# Mutating a minibinder against endoribonuclease YbeY

The target is endoribonuclease YbeY from Actinomycetota.

Target sequence: MLIYQKRNNLKVTFNGYFYKEEKKGIKKAIEVFNSYFNISDEFYFNLNSISKHEISNLNSEYFNKKGPTDVLSFPLFSGIVEINQLNIENEETLGDMFFCRSILKMNAAKYHKSLIEELQLVLVHGLLHLVGYTHADESELRKRENAILDKVWNGLIKN

Starting binder sequence: MTKAELVERYFEGGRFEYSPESREIIRELAKLLTKNQIKQVFRFAKSEEDAVRRAERLAARNAQ

This is the structural model for those sequences.
């Protein structure tokens, strides 16, 4: 069997419309994220751009919350230990993430960030949930999130 | 509505035609899932095979 050595990077499948700048910012954040987790390139996650109405429906149906939100994450694994122990025969999805651009724009303005910075913030937050961080681990979640975002925004990882 | 009834409704009204084998696998796995997880399996899957894999992953996650 021929084994190719590739850059080890968690993959993303884009569903819905994404601007070129959004895709670039997303891929940068994923690369930095995975420098901490080293998840095999046999894994991917689905990133879905959806309307305010659609994300509000998901928020209500799955989390019993009213109204829209900027991001929702639906992990399929319990954590990084399970992910790293999986014997993969085929590509595996870590789960699904949904975001609403109009709500992101509102939050970016509210917190004095660019749209791309806000997208990178919610993406890193959602990815940490996909690999098993919960709000019960708030201190560790925030510590890890801050470290990753600092590298994303300060440009320590090329390309 | 029971979990079994929910699953059968998704088989009949879903985006994919599910083979008898996939139906049996998903029926057994659904016993280990919540209703919200069953909805996730069917709503988020991109194919019949993906639905089976999602059901397997969620069932394994619940067992931990």

Every structure and binding change described here is a computer prediction, not a measurement.

## Binder Lys39 and Arg57

Round 1. Introduced into the binder, p.Lys39Tyr gives a predicted affinity that is severely compromised. Lys39, in helix 3, rests against target Tyr62, whereas the variant cannot be placed reliably on the target. A rigid ring may fit poorly where a flexible chain lay. The starting design stays.

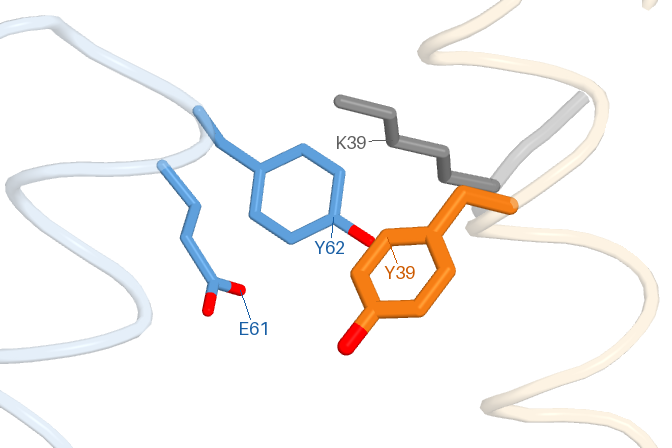
Binder p.Lys39Tyr beside target Glu61 and Tyr62, with the old side chain gray, the new one orange and target residues blue. The close-ups each come from a single predicted structure, whose polar contacts are dashed; a bond that most other predictions lack is treated as absent in the text.

Round 2. The p.Arg57Lys variant is predicted to bind about as strongly as the best design so far. In helix 4, both side chains lie against target Leu76 and Phe77. Lysine adds a salt bridge to target Glu92 and a hydrogen bond to the backbone of target Thr93, yet these bring no clear gain, and the mutation is not kept.

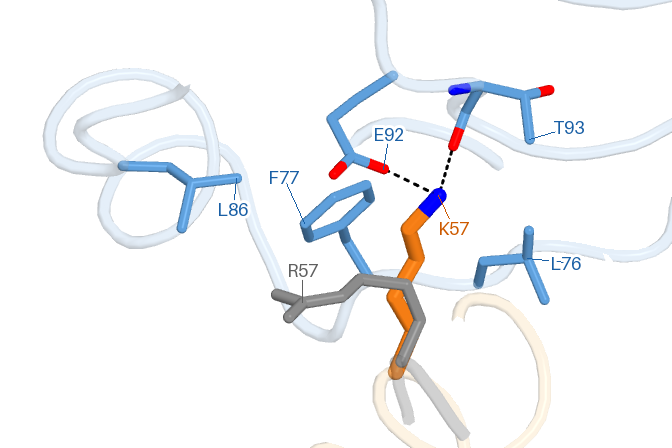
Binder p.Arg57Lys with target Leu76, Phe77, Leu86, Glu92 and Thr93.

Round 3. With p.Arg57Gln, the design is likely a poorer binder than the best so far. Glutamine still touches target Leu76 and Phe77, so the contacts alone do not explain the drop. Since lysine is tolerated, a long, positive side chain near target Glu92 may be what matters. Arg57 stays.

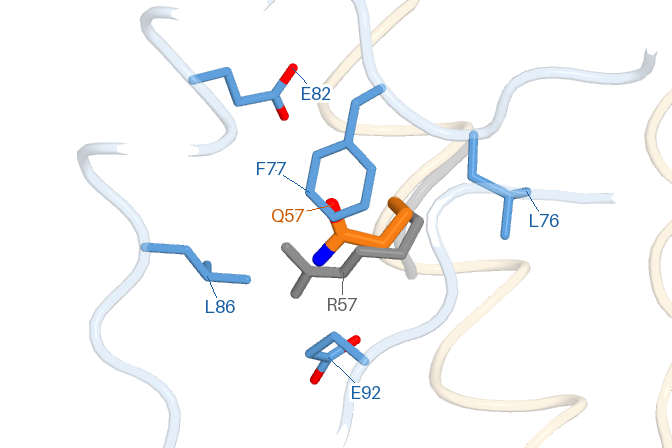
Binder p.Arg57Gln with target Leu76, Phe77, Glu82, Leu86 and Glu92.

## Binder helices 3 and 4

Round 4. After p.Lys46Val/p.Arg54Phe/p.Leu58Ala/p.Arg61Pro, predicted binding deteriorates sharply. No dependable complex emerges. In the unchanged binder, Arg54 forms a salt bridge with target Asp96 and joins Leu58 against target Leu76. Binder Arg61 hydrogen-bonds to the backbone of target Pro75 and lies along Phe77 and Ser78, while binder Lys46, in a loop, only grazes the target. Lost charge, reduced packing and a proline in helix 4 could each contribute. The set is dropped.

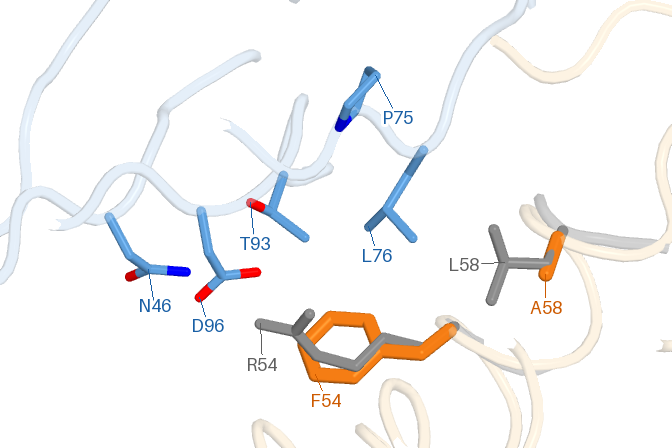
Binder p.Arg54Phe/p.Leu58Ala, overlaid on the earlier pose, with target Asn46, Pro75, Leu76, Thr93 and Asp96.

Round 5. Introducing p.Phe44Lys greatly weakens the computed affinity. Phe44, in helix 3, nestles among target Leu58, Tyr62, Phe74, Asp96 and Phe98; with lysine, the binder's position becomes uncertain. This largely hydrophobic pocket probably suits a nonpolar ring far better than a charged chain, even with Asp96 nearby. Phe44 stays.

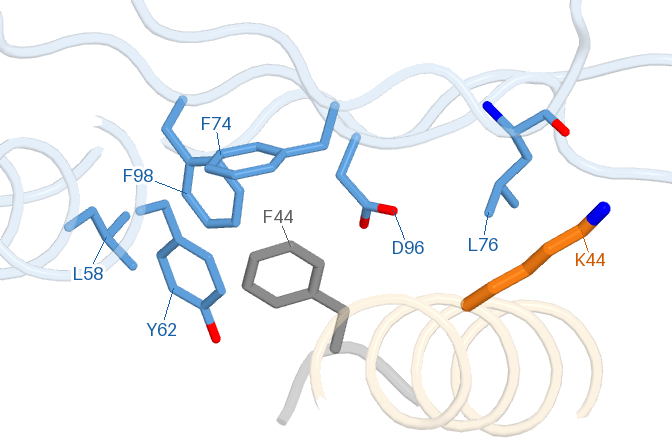
Binder p.Phe44Lys, overlaid on the earlier pose, with target Leu58, Tyr62, Phe74, Leu76, Asp96 and Phe98.

Round 6. The p.Arg53Gln/p.Arg54Gln/p.Arg57Tyr/p.Gln64Ile variant is expected to bind much less strongly than the best design so far. It has no trustworthy docking arrangement. Helix 4 gives up arginines facing acidic target residues, including Arg53 near Glu91 and Glu92 and Arg54 paired with Asp96. Isoleucine also cannot make the side-chain hydrogen bonds that the binder's terminal Gln64 offers target Ser78 and Glu82. These possible causes cannot be separated, and the set is discarded.

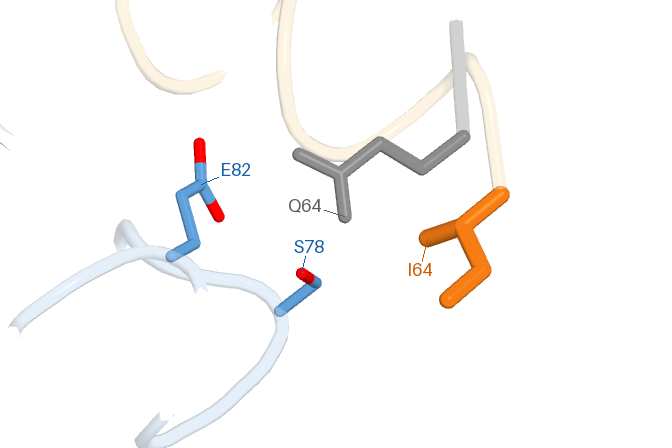
Binder p.Gln64Ile, overlaid on the earlier pose, with target Ser78 and Glu82.

Round 7. Carrying p.Gln40Glu/p.Phe44Tyr/p.Leu58Met/p.Ala60Asp, the design is likely a far poorer binder. Its placement is unresolved. The mutations put a charge where binder Gln40 meets target Tyr62 and Phe74, add a hydroxyl to the pocket ring, and alter the side chain touching target Leu76. Binder Ala60, which skims target Glu82, becomes an acid that might repel it. No single mutation can be blamed, and none is kept.

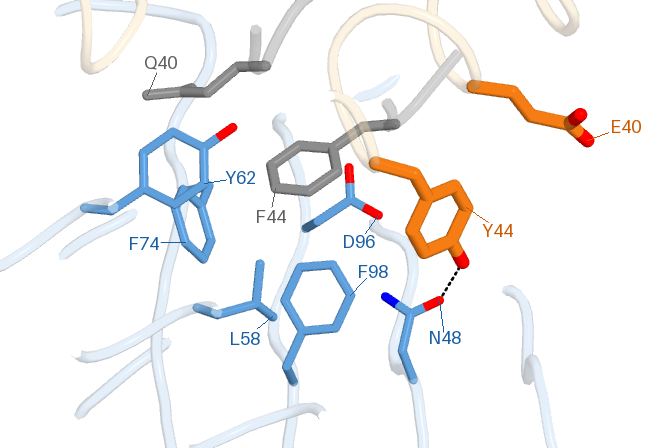
Binder p.Gln40Glu/p.Phe44Tyr with target Asn48, Leu58, Tyr62, Phe74, Asp96 and Phe98.

Round 8. Modelled binding falls steeply after p.Lys39Asn/p.Gln40Leu/p.Arg57Gln/p.Arg61Val. Again the complex is ill-defined. Binder Lys39 and Gln40 both lose the side chains that met target Tyr62, and valine lacks the reach and hydrogen-bonding group that binder Arg61 presents to target Pro75. Glutamine at 57 is already unfavorable alone, but the others' shares are unknown. The starting design remains the best so far.

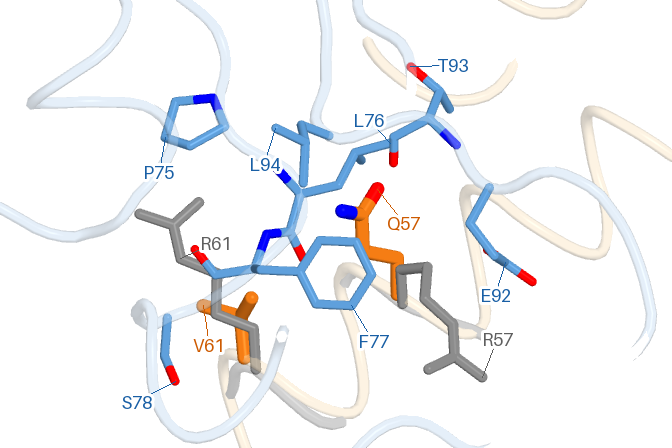
Binder p.Arg57Gln/p.Arg61Val, overlaid on the earlier pose, with target Pro75, Leu76, Phe77, Ser78, Glu92, Thr93 and Leu94.

## Around target Tyr62 and Leu76

Round 9. Placed in the binder, p.Gln40Lys gives a reduced predicted affinity. Lysine keeps glutamine's contacts with target Tyr62 and Phe74, but binder Asn36 loses touch with Tyr62. A charge beside these rings may nudge helix 3 out of position. Gln40 stays.

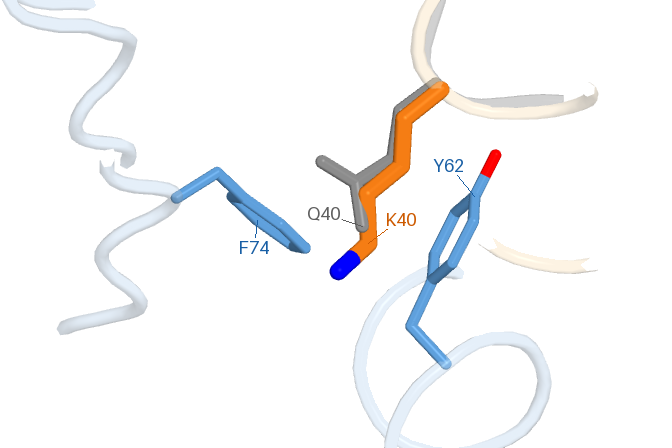
Binder p.Gln40Lys with target Tyr62 and Phe74.

Round 10. The p.Arg43Gln variant is predicted to bind more strongly than the best design so far. In helix 3, arginine's salt bridge to target Glu61 gives way to hydrogen bonds with both Glu61 and Tyr62. The backbone of binder Gln40 also gains a hydrogen bond to Tyr62. The shorter, neutral amide may let the helix settle more snugly, outweighing the lost charge pair. This mutation is carried forward.

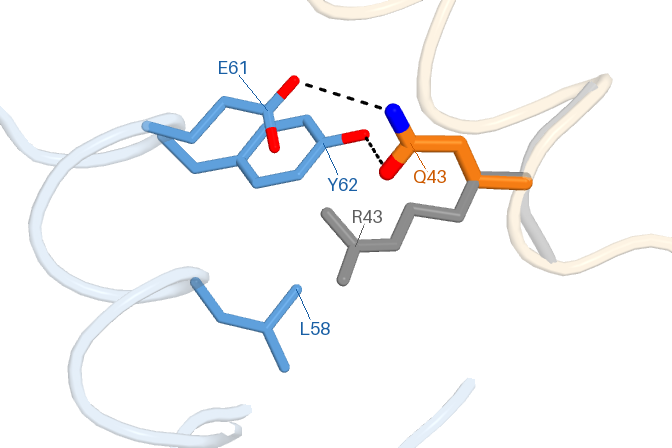
Binder p.Arg43Gln with target Leu58, Glu61 and Tyr62.

Round 11. With p.Leu58Gln added, the design is likely a much poorer binder than the best so far. Binder Leu58 makes a hydrophobic contact with target Leu76, and the glutamine variant finds no convincing place on the target. A polar amide is probably a poor partner for that leucine. The mutation is dropped.

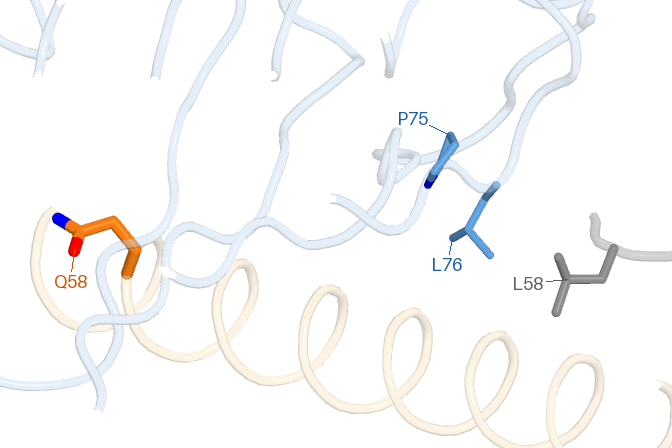
Binder p.Leu58Gln, overlaid on the earlier pose, with target Pro75 and Leu76.

Round 12. Computed binding deteriorates greatly after p.Phe44Trp. Tryptophan still meets target Tyr62, Phe74, Asp96 and Phe98 but misses target Leu58. Binder Lys39 also loses its packing against Tyr62, and binder Gln43 its hydrogen bond to target Glu61. The larger ring seems to displace helix 3, suggesting that the pocket selects for size as well as hydrophobicity. Phe44 is retained.

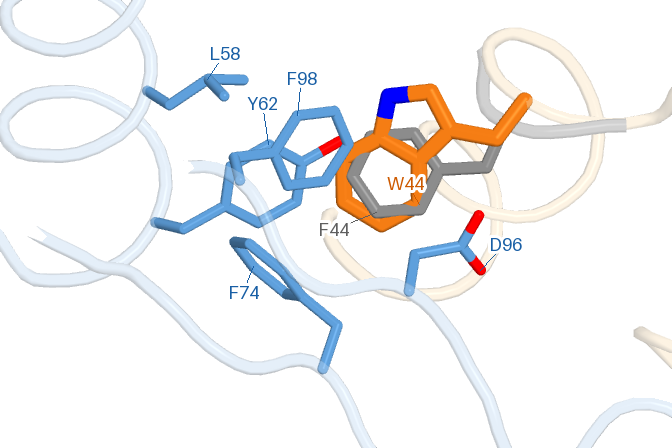
Binder p.Phe44Trp with target Leu58, Tyr62, Phe74, Asp96 and Phe98.

Round 13. Introducing p.Lys39Pro leaves the predicted affinity badly compromised. In the best design so far, Lys39 forms a salt bridge with target Glu61 besides lying against Tyr62. Proline keeps only the Tyr62 contact and may also distort helix 3. Together with the tyrosine variant, this suggests a preference for a flexible, positive side chain. Lys39 stays.

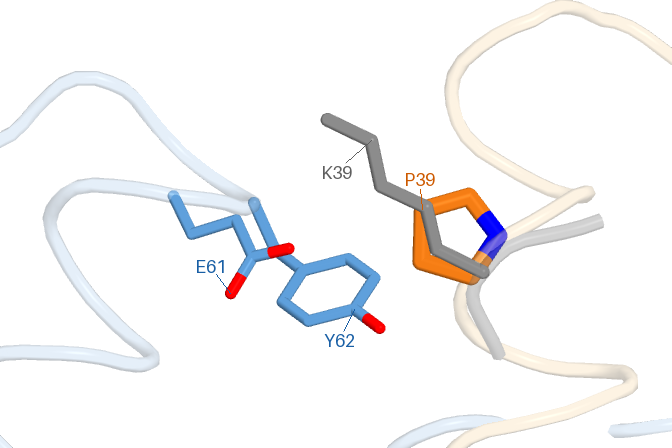
Binder p.Lys39Pro with target Glu61 and Tyr62.

Round 14. The p.Phe44Ile/p.Lys46Ala/p.Asp50Thr/p.Arg57Glu variant is expected to bind far less strongly than the best design so far. No reliable binding mode appears. Isoleucine takes the ring out of the pocket, and glutamate reverses the charge of binder Arg57, which now pairs with target Glu92 and touches Leu76, Phe77 and Leu86. Either change seems a likelier cause than those at binder Lys46 and Asp50, which only brush the target, but none is isolated. The set is rejected.

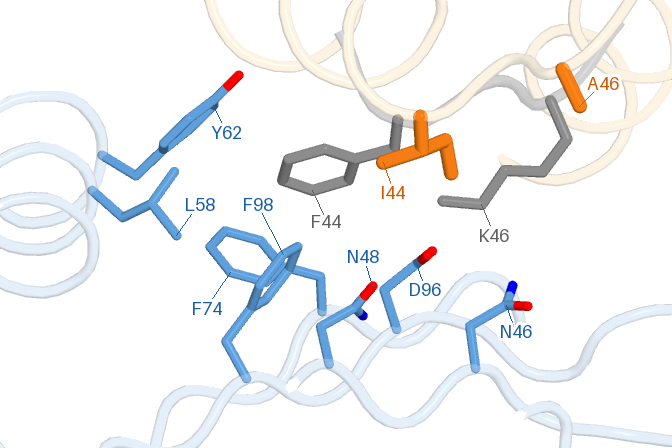
Binder p.Phe44Ile/p.Lys46Ala, overlaid on the earlier pose, with target Asn46, Asn48, Leu58, Tyr62, Phe74, Asp96 and Phe98.

## The binder's scaffold and contact face

Round 15. With p.Lys3Pro/p.Glu28Ala/p.Val41Ala/p.Ala55Phe, the design is likely a better binder than the best so far. These positions lie in helices 1, 2, 3 and 4 respectively, and none holds a lasting target contact before or after. Elsewhere, binder Arg53 and Arg57 gain packing against target Glu92, and binder Gln64 against target Ser78. The fold may shift to present helix 4 more favorably, though no individual mutation can be credited. All four are carried forward.

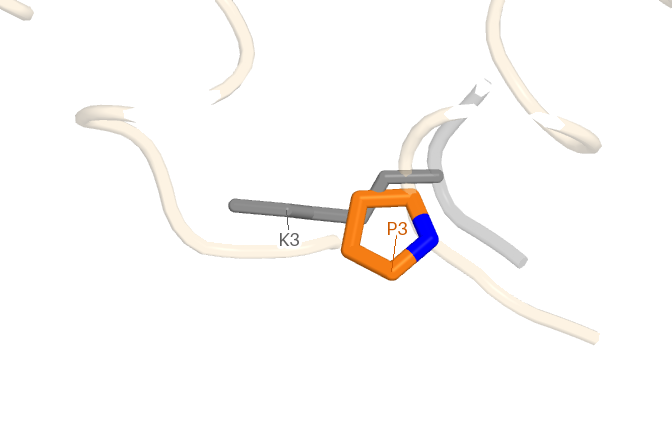
Binder p.Lys3Pro, with no target residue near enough to draw.

Round 16. After p.Phe44His/p.Arg53Phe/p.Leu58Phe/p.Gln64Tyr, modelled binding worsens drastically. The binder has no well-defined position. Histidine makes the pocket ring smaller and more polar, and phenylalanine at 53 cannot keep arginine's salt bridge to target Glu92. Bulky rings also replace binder Leu58, against target Leu76, and Gln64, against target Ser78 and Glu82. Any of these could contribute, and none is adopted.

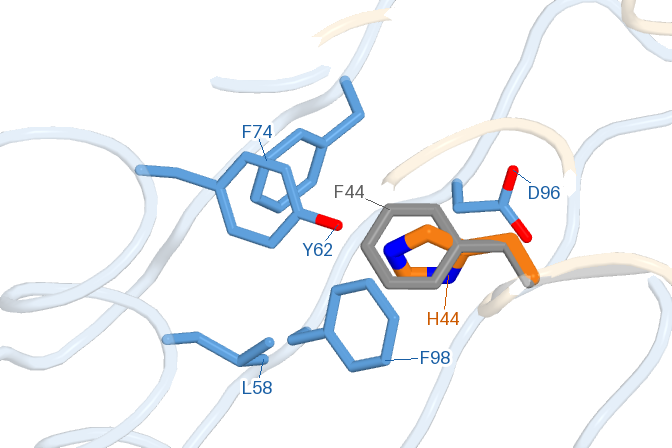
Binder p.Phe44His, overlaid on the earlier pose, with target Leu58, Tyr62, Phe74, Asp96 and Phe98.

## The assembled interface

The best design overall comes from round 15 and carries p.Lys3Pro/p.Glu28Ala/p.Val41Ala/p.Arg43Gln/p.Ala55Phe. It is predicted to bind far better than the starting design, with a confidently modelled interface.

Final binder sequence: MTPAELVERYFEGGRFEYSPESREIIRALAKLLTKNQIKQAFQFAKSEEDAVRRFERLAARNAQ

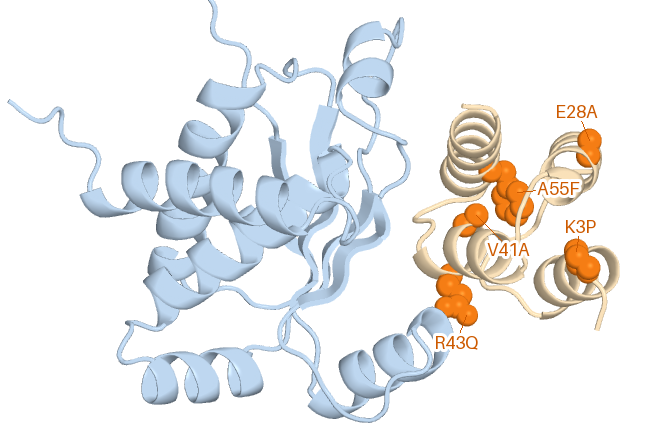
The final complex, with the target pale blue, the binder pale orange and side chains that differ from the start as orange spheres.

## What the target wants

On binder helix 3, the predictions favor phenylalanine at 44, fitted into the pocket of target Leu58, Tyr62, Phe74 and Phe98. Around target Glu61 and Tyr62, they favor lysine at binder position 39 and neutral glutamines at 40 and 43, with Asn36 adding a hydrogen bond to the Tyr62 backbone.

On helix 4, they favor hydrophobic leucine at 58 against target Leu76, and arginine or lysine at 57 near target Glu92. Binder Arg53 and Arg54 pair with target Glu92 and Asp96, Arg61 bonds to the target's Pro75 backbone, and terminal Gln64 meets target Ser78 and Glu82. These last positions change only in combinations, so their individual importance is less certain.

The predictions disfavor a charged or oversized residue at binder position 44, tyrosine or proline at 39, lysine at 40, and glutamine at 57 or 58. Every attempt to change several contact positions at once fares much worse. The predicted gains come from refining one polar contact and from adjusting the scaffold while keeping the contact side chains.